# A nanobody against a bacterial nucleotidyltransferase family protein

Our target is a bacterial protein of the nucleotidyltransferase family, or possibly one domain of it. The site is a patch of helices and loops that offers both hydrophobic side chains and exposed backbone. Our binder is a 116-residue nanobody, numbered sequentially rather than by an antibody scheme.

Target sequence: MNQTAAIVLAAGASRRLGQPKQALLHVGEPLLLRAARLARAAGAEPVIVVLGAYAAQLRPLLAGETVQIVENPDWEAGMGSSIRCGMAALPDTCEAVLFLVVDQPGLSVTHLQALLQATSGPYSMAASAYGQKLGVPAVFTARHFAALRTHEGPNGARQLLRSLPEQVARVPFPEGAWDIDRPEDLDRLSP

Starting nanobody: QVQLVESGGGLVRTGGSLRLSCAASGSLSSMSIFKWYRQAPGLQREWIATIYSRVFPPYASSVEGRFTGSRENEETVYLYLNNLEPEDTAVYYCEVYLILEAESYWGQGTQVTVSS

Modelled complex:
Amino acid sequence: MNQTAAIVLAAGASRRLGQPKQALLHVGEPLLLRAARLARAAGAEPVIVVLGAYAAQLRPLLAGETVQIVENPDWEAGMGSSIRCGMAALPDTCEAVLFLVVDQPGLSVTHLQALLQATSGPYSMAASAYGQKLGVPAVFTARHFAALRTHEGPNGARQLLRSLPEQVARVPFPEGAWDIDRPEDLDRLSP
Amino acid sequence: QVQLVESGGGLVRTGGSLRLSCAASGSLSSMSIFKWYRQAPGLQREWIATIYSRVFPPYASSVEGRFTGSRENEETVYLYLNNLEPEDTAVYYCEVYLILEAESYWGQGTQVTVSS
């Protein structure tokens, strides 16, 4: 059995929204819990949740959930610090890692499963495709773990995807273009 | 300050049903979450259910299929106890967690007693 962990990147401050997007409800559950549930339903284990700006507020939401919580004290340095923080908690037995965020209400188990299955043959990575652009959710096999653990500054998973395009399976995800970032985006949620 | 009042407990026979309610005083913030717990004599408090919205929440395995939670509005939640057994005898508590404030408030509890 191939073991693929999920890292839910949930450390951000939601500055443009003005409230913790991780706790916004969609179809009756917080976006954070929805992301973790979908990752588990797609077959990822363990599920690691990286908290930051709202760690004290959000940790109680995860009580009783089958997840591993890590706190990134350096969350203000950007997404790269949260990726490194999550990678530090990754079990040595994992052969791949799935990264996802909480602010894409259109995410489905079907899309995550397609990403997890796309890393074969020449493809050491799989990424969500938004027309010409690539992004999260994305899957990286173990050959990329050293790069993910050591990136500095604003570098994130996106830069790695751009560096080796021939090794990236592109999985269309037009629904993911609808993210929650500003107050007007709240109309996309079904609380 | 928020105060919670649980009600609806009582004495019931095995197989019976009760509806517990939890009502908060005043208006709560838009980011509030209710939880139900119970505590049997001599045991630690046990989580039962977390209620985020009107959607049906997950439950503790010990009560799944028998208990149902719901939320009527921002200040009021219910717990429906069905097919009660003597092992369900406990004081039932509700908690409200105010996410933005990172604060919890608790009710006084309501006694449920199930006779054989």
């Amino acid at each position: 059995m191939n073991q693929t962990a999920a890292i839910v990147l949930a450390a951000g401050a939601s500055r443009r929204l003005g409230q913790p997007k991780q706790a916004l409800l969609h179809v009756g559950e917080p976006l954070l819990l929805r992301a973790a549930r979908l990752a588990r339903a797609a077959g990822a284990e363990p599920v690691i949740v990286v908290l930051g700006a709202y760690a004290a507020q959000l940790r109680p939401l995860l009580a009783g959930e089958t997840v591993q919580i890590v706190e990134n004290p350096d969350w203000e340095a950007g997404m790269g610090s949260s990726i490194r923080c999550g990678m530090a908690a990754l079990p040595d037995t994992c052969e791949a890692v799935l990264f996802l965020v909480v602010d894409q209400p259109g995410l489905s188990v079907t899309h995550l499963q397609a990403l997890l299955q796309a890393t074969s043959g020449p493809y050491s990575m799989a990424a969500s495709a938004y027309g010409q652009k690539l992004g999260v959710p994305a899957v990286f096999t173990a050959r990329h773990f050293a790069a993910l653990r050591t990136h500095e500054g604003p570098n994130g998973a996106r830069q790695l995807l751009r560096s080796l395009p021939e090794q990236v399976a592109r999985v269309p995800f037009p629904e993911g273009a609808w993210d929650i970032d500003r107050p007007e985006d709240l109309d996309r949620l079904s609380p | 300050q928020v105060q919670l009042v649980e009600s609806g407990g009582g004495l019931v026979r095995t197989g019976g049903s009760l509806r517990l309610s939890c009502a908060a005083s005043g208006s709560l913030s838009s980011m509030s979450i209710f939880k139900w717990y119970r505590q049997a004599p001599g045991l630690q408090r046990e989580w039962i259910a977390t209620i985020y919205s009107r959607v049906f929440p997950p439950y503790a395995s010990s009560v799944e299929g028998r208990f149902t939670g719901s939320r009527e509005n921002e200040e009021t939640v219910y717990l429906y106890l069905n097919n009660l057994e003597p092992e369900d005898t406990a004081v039932y508590y509700c908690e409200v967690y105010l996410i933005l404030e990172a604060e919890s408030y608790w009710g006084q509890g309501t006694q449920v007693t199930v006779s054989s």

Every structure and binding verdict here comes from computation, not experiment. In each round we make one or more swaps in the nanobody and compare the result with the reference, the best design so far.

## CDR3 and CDR2 along the target's backbone

We begin with Y to H at position 97, in CDR3. The tyrosine hydrogen-bonds to the backbone of target Q57 and lies against target P60 and L61. By the model, the variant is less likely to bind. It cannot be placed reliably, so we can only infer that the smaller ring fills this spot less well.

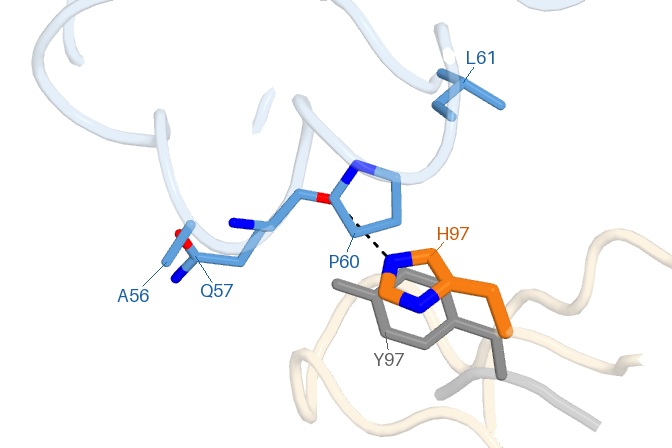
Y to H at position 97 beside target Q57, P60 and L61, with the old side chain gray, the new one orange and the target blue. Throughout, dashed lines are the polar contacts of just the one model drawn; the description keeps to bonds found in a majority of the models.

Next come two CDR2 swaps, S to T at position 53 and V to Q at position 55. The serine hydrogen-bonds to the backbone of target G28, and the valine rests on the same glycine. Predicted binding becomes less likely, and the model finds no dependable placement. Extra bulk may crowd this close approach, but we cannot blame either swap alone.

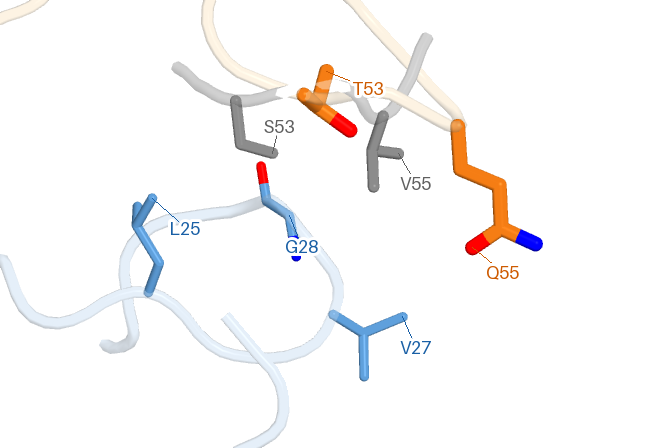
S to T at position 53 and V to Q at position 55, laid onto the earlier design's pose near target V27 and G28.

Now try Y to F at position 97, removing just the hydroxyl from the residue that meets target Q57, P60 and L61. The model finds this variant far less likely to bind, with no trustworthy pose. Since the ring is still there, the hydrogen bond appears to matter greatly.

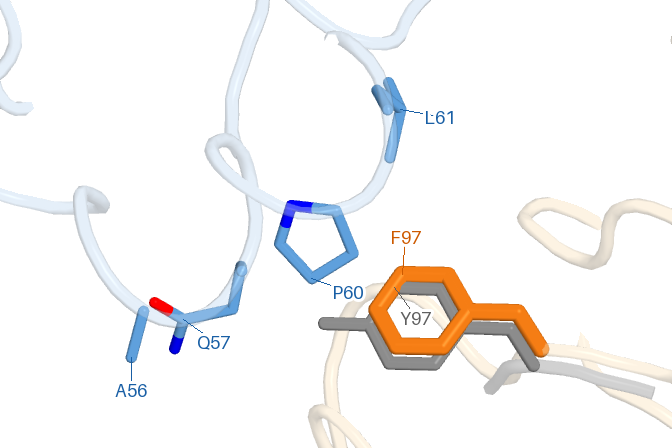
Y to F at position 97 beside target Q57, P60 and L61.

Round four combines S to T at position 30, Y to F at position 52 and P to R at position 58. Only the tyrosine has steady contacts, with target P30 and L33. The trio is more likely to bind, by the model, and becomes the reference. F52 keeps those contacts, T30 makes none, and R58 forms salt bridges with target E29 and E65. Nanobody F56 also gains target E29, and I99 gains target Q57. Charge pairing is a plausible explanation, though the three swaps share the credit.

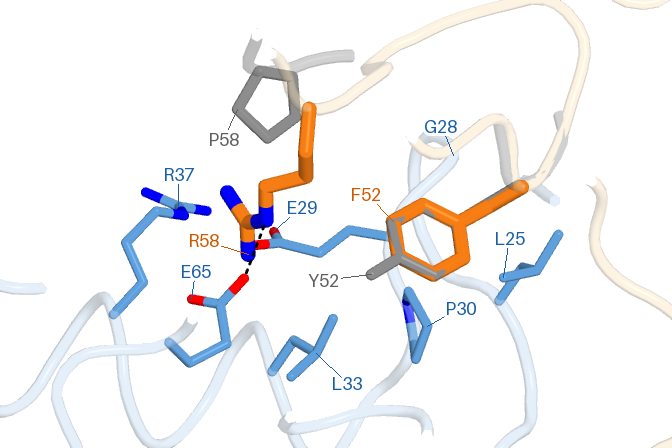
Y to F at position 52 and P to R at position 58, with target E29, P30, L33 and E65.

## CDR1 and the tip of CDR3

In CDR1 we swap S to P at position 29 and I to V at position 33. The serine has no lasting contact, and the isoleucine only grazes target L61. The model rates the pair more likely to bind, so we carry both forward. P29 still makes no steady contact and V33 still just brushes the leucine, which leaves the gain unexplained.

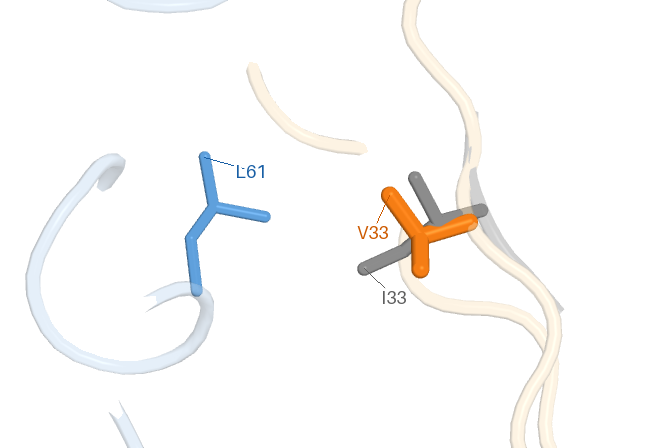
I to V at position 33 beside target L61.

Take L to F at position 100, where the leucine sits against target P20. This design is less likely to bind, according to the model. The phenylalanine still meets that proline, while nanobody W47 gains target G64 and A102 loses target Q57. Perhaps the larger ring shifts how CDR3 sits.

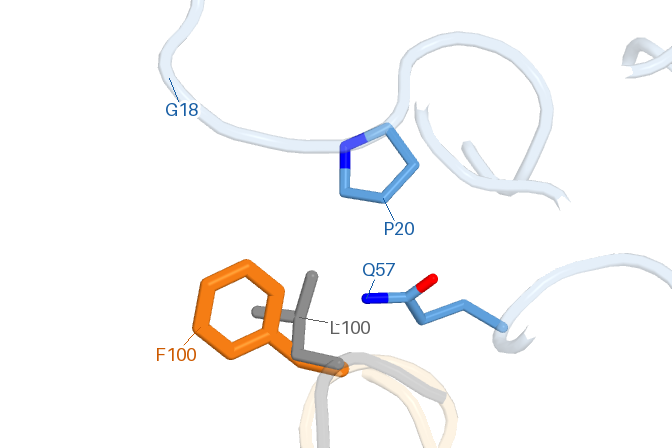
L to F at position 100 beside target P20 and Q57.

## CDR2 and the loop around target P30

We turn to R to Q at position 58, replacing the partner of target E29 and E65. The modelled chance of binding falls. The glutamine touches and hydrogen-bonds to target R37, and nanobody F52 picks up target L25, but both salt bridges are gone. This single swap suggests that a positive charge serves better here than a neutral hydrogen bond.

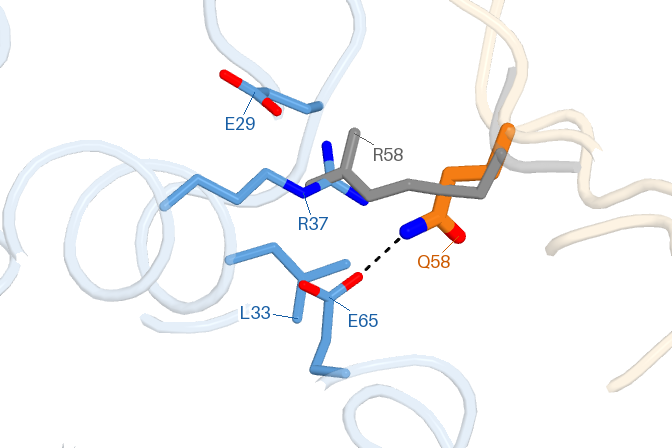
R to Q at position 58 among target E29, R37 and E65.

Round eight brings F to W at position 52, S to R at position 53 and Y to T at position 97. The old residues touch target P30 and L33, G28, and Q57, P60 and L61, respectively. By the model, binding is far less likely, and no convincing pose emerges. Two side chains grow and the tyrosine ring disappears, so any of the three could be responsible.

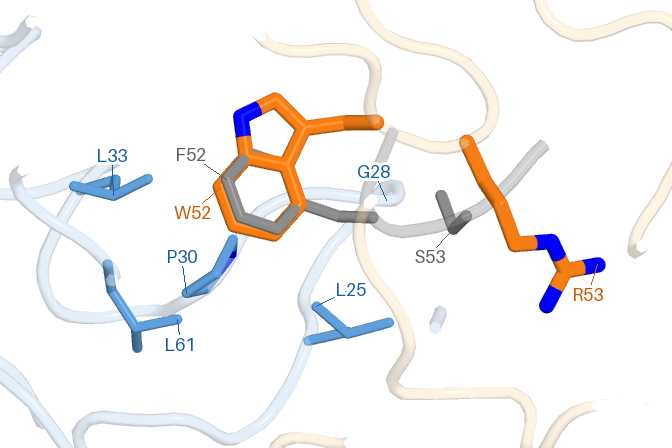
F to W at position 52 and S to R at position 53 near target G28, P30 and L33.

Consider F to H at position 52 alone, on the hydrophobic patch of target P30 and L33. The model judges it less likely to bind. Histidine reaches both residues, but nanobody Y97 loses target L61 and A102 loses target Q57. A smaller, more polar ring probably seats less well, with effects that spread to CDR3.

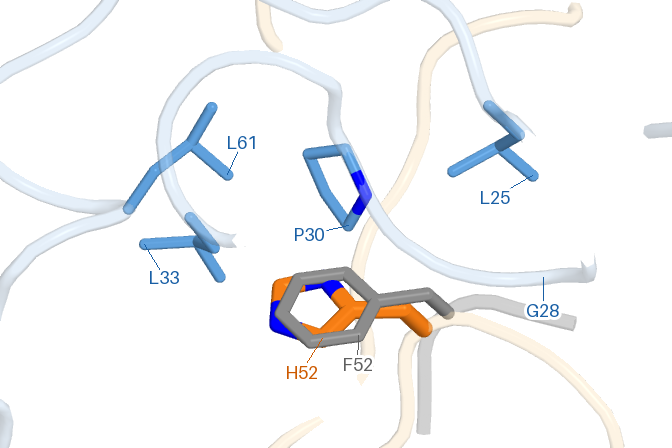
F to H at position 52 beside target P30, L33 and L61.

## The two sides of the site

Now we swap M to P at position 31. The methionine spreads across target Q19, P20, A23 and L24. The result is far less likely to bind, by the model. Proline only skims target A23, and nanobody A102 loses target Q57. This patch seems to need reach, and proline may also distort CDR1.

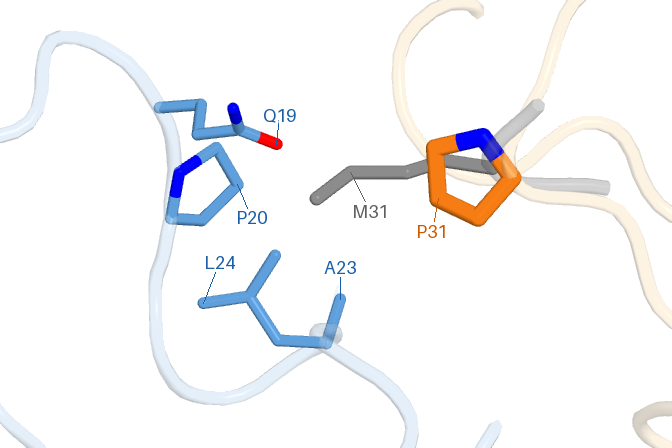
M to P at position 31 beside target Q19, P20, A23 and L24.

We then pair F to Y at position 56 with L to F at position 100, whose old residues touch target V27 and P20, respectively. The prediction is that binding becomes less likely. Both contacts survive and Y56 adds target E29, while nanobody A102 again loses target Q57. The swap at position 100 is unfavorable by itself, so we learn little about the tyrosine.

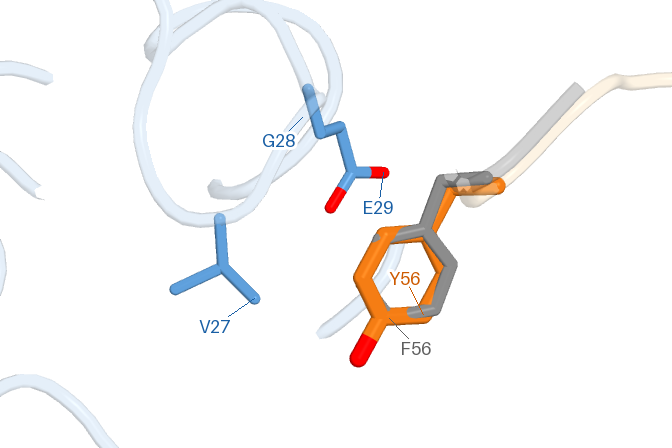
F to Y at position 56 beside target V27, G28 and E29.

## Around the helix bearing target P60 and L61

We revisit Y to H at position 97, now in the current reference, where the tyrosine still meets target Q57, P60 and L61. Again the model calls it less likely to bind. This time we have a pose: histidine keeps the backbone hydrogen bond and the proline contact but loses the leucine. Nanobody M31 also loses target Q19 and P20, while W47 gains target G64. Together with the phenylalanine result, this suggests that the position needs both a hydrogen bond and a large ring.

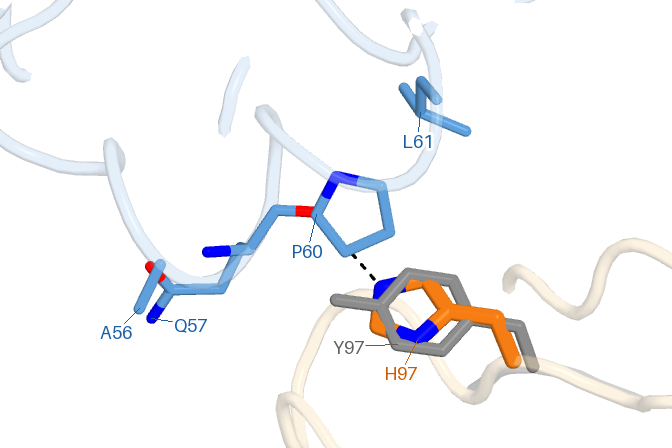
Y to H at position 97 in the current reference, beside target Q57, P60 and L61.

Next are K to V at position 35, F to N at position 52 and Y to F at position 97. The lysine hydrogen-bonds to the backbone of target P60, the phenylalanine covers target P30 and L33, and the tyrosine bonds to target Q57. The combination is far less likely to bind in the model, which cannot settle on a pose. Two hydrogen-bonding groups and a ring go at once, so the lysine's own worth stays unknown.

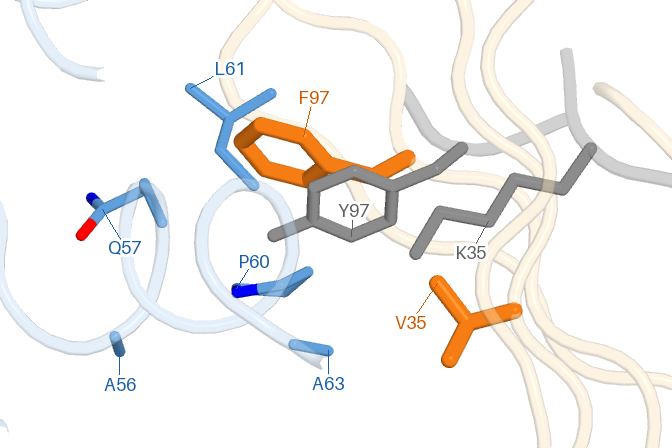
Y to F at position 97 and K to V at position 35 near target Q57, P60 and L61.

## Across the three loops

Round fourteen makes M to K at position 31, V to L at position 55 and Y to G at position 97. The methionine covers target Q19, P20, A23 and L24, the valine touches target G28, and the tyrosine holds target Q57, P60 and L61. The computed likelihood of binding drops sharply, and no reliable complex forms. Losing the tyrosine might suffice, though a charge on the methionine's largely nonpolar patch could contribute.

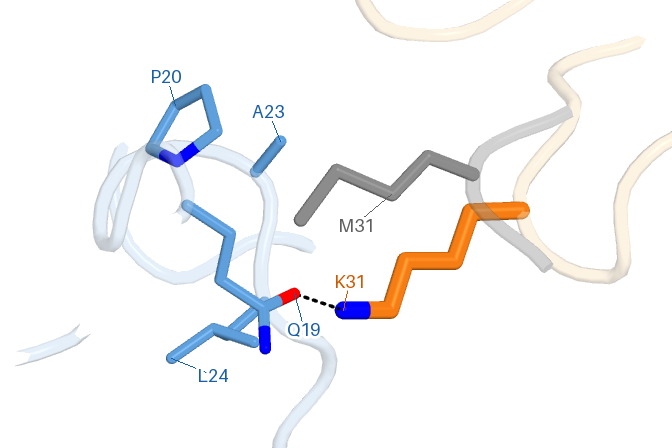
M to K at position 31 beside target Q19, P20, A23 and L24.

Now take P to S at position 57, a CDR2 residue with no steady target contact. The model makes this design far more likely to bind, and it becomes the reference. The serine has no steady contact either, but nanobody V33 now rests on target L61, W47 on target G64 and F56 on target G28. Releasing proline's backbone constraint may let the loop and its neighbors settle more closely.

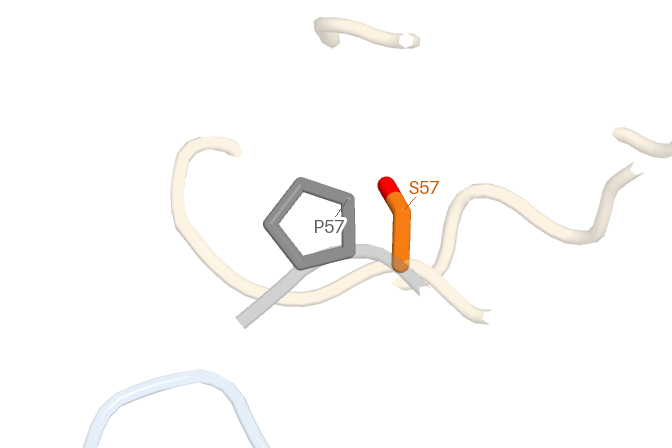
P to S at position 57, with no target residue near enough to draw.

Then we swap M to F at position 31 and V to N at position 33. The methionine spans target Q19, P20, A23 and L24, and the valine lies on target L61. Binding is far less likely, by the model. F31 misses target P20, and N33 hardly reaches the leucine. A rigid ring and a polar amide may each suit these surfaces poorly, but we cannot separate their effects.

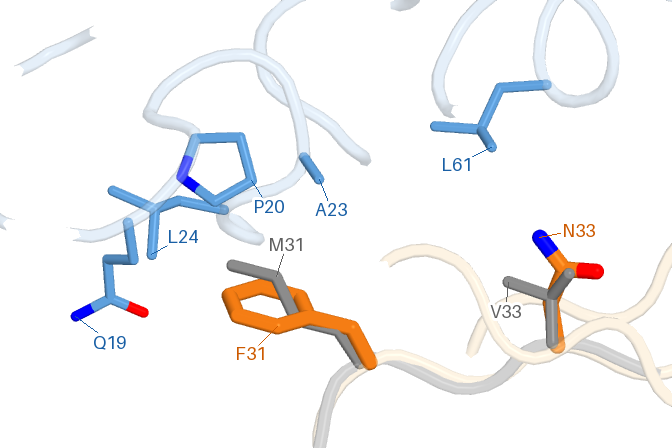
M to F at position 31 and V to N at position 33, with target Q19, P20, A23, L24 and L61.

## What this target wants

The best design is the one from round fifteen, carrying P29, T30, V33, F52, S57 and R58. By the model it is far more likely to bind than the starting nanobody, and its predicted interface is confident.

Final nanobody: QVQLVESGGGLVRTGGSLRLSCAASGSLPTMSVFKWYRQAPGLQREWIATIFSRVFSRYASSVEGRFTGSRENEETVYLYLNNLEPEDTAVYYCEVYLILEAESYWGQGTQVTVSS

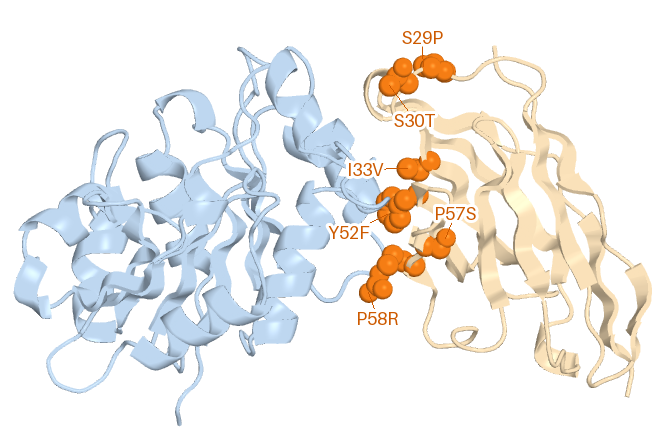
The final complex, with the target pale blue, the nanobody pale orange and side chains that differ from the start as orange spheres.

The predictions favor tyrosine at position 97, hydrogen-bonding to the backbone of target A56 and Q57 while covering target P60 and L61. They favor a long, flexible, nonpolar methionine at 31 across target Q19, P20, A23 and L24, and a hydrophobic ring at 52 on target P30, L33 and L61. Position 58 does better with a positive charge, which ends up paired with target E65, and position 57 does much better with serine than proline.

Nanobody K35 and S53 add backbone hydrogen bonds, and V33, W47, F56 and I99 add packing, though none is tested alone. Leucine is preferred over phenylalanine at 100, against target P20. The predictions advise against shrinking Y97 or removing its hydroxyl, putting proline at 31, making the ring at 52 more polar, or neutralizing R58.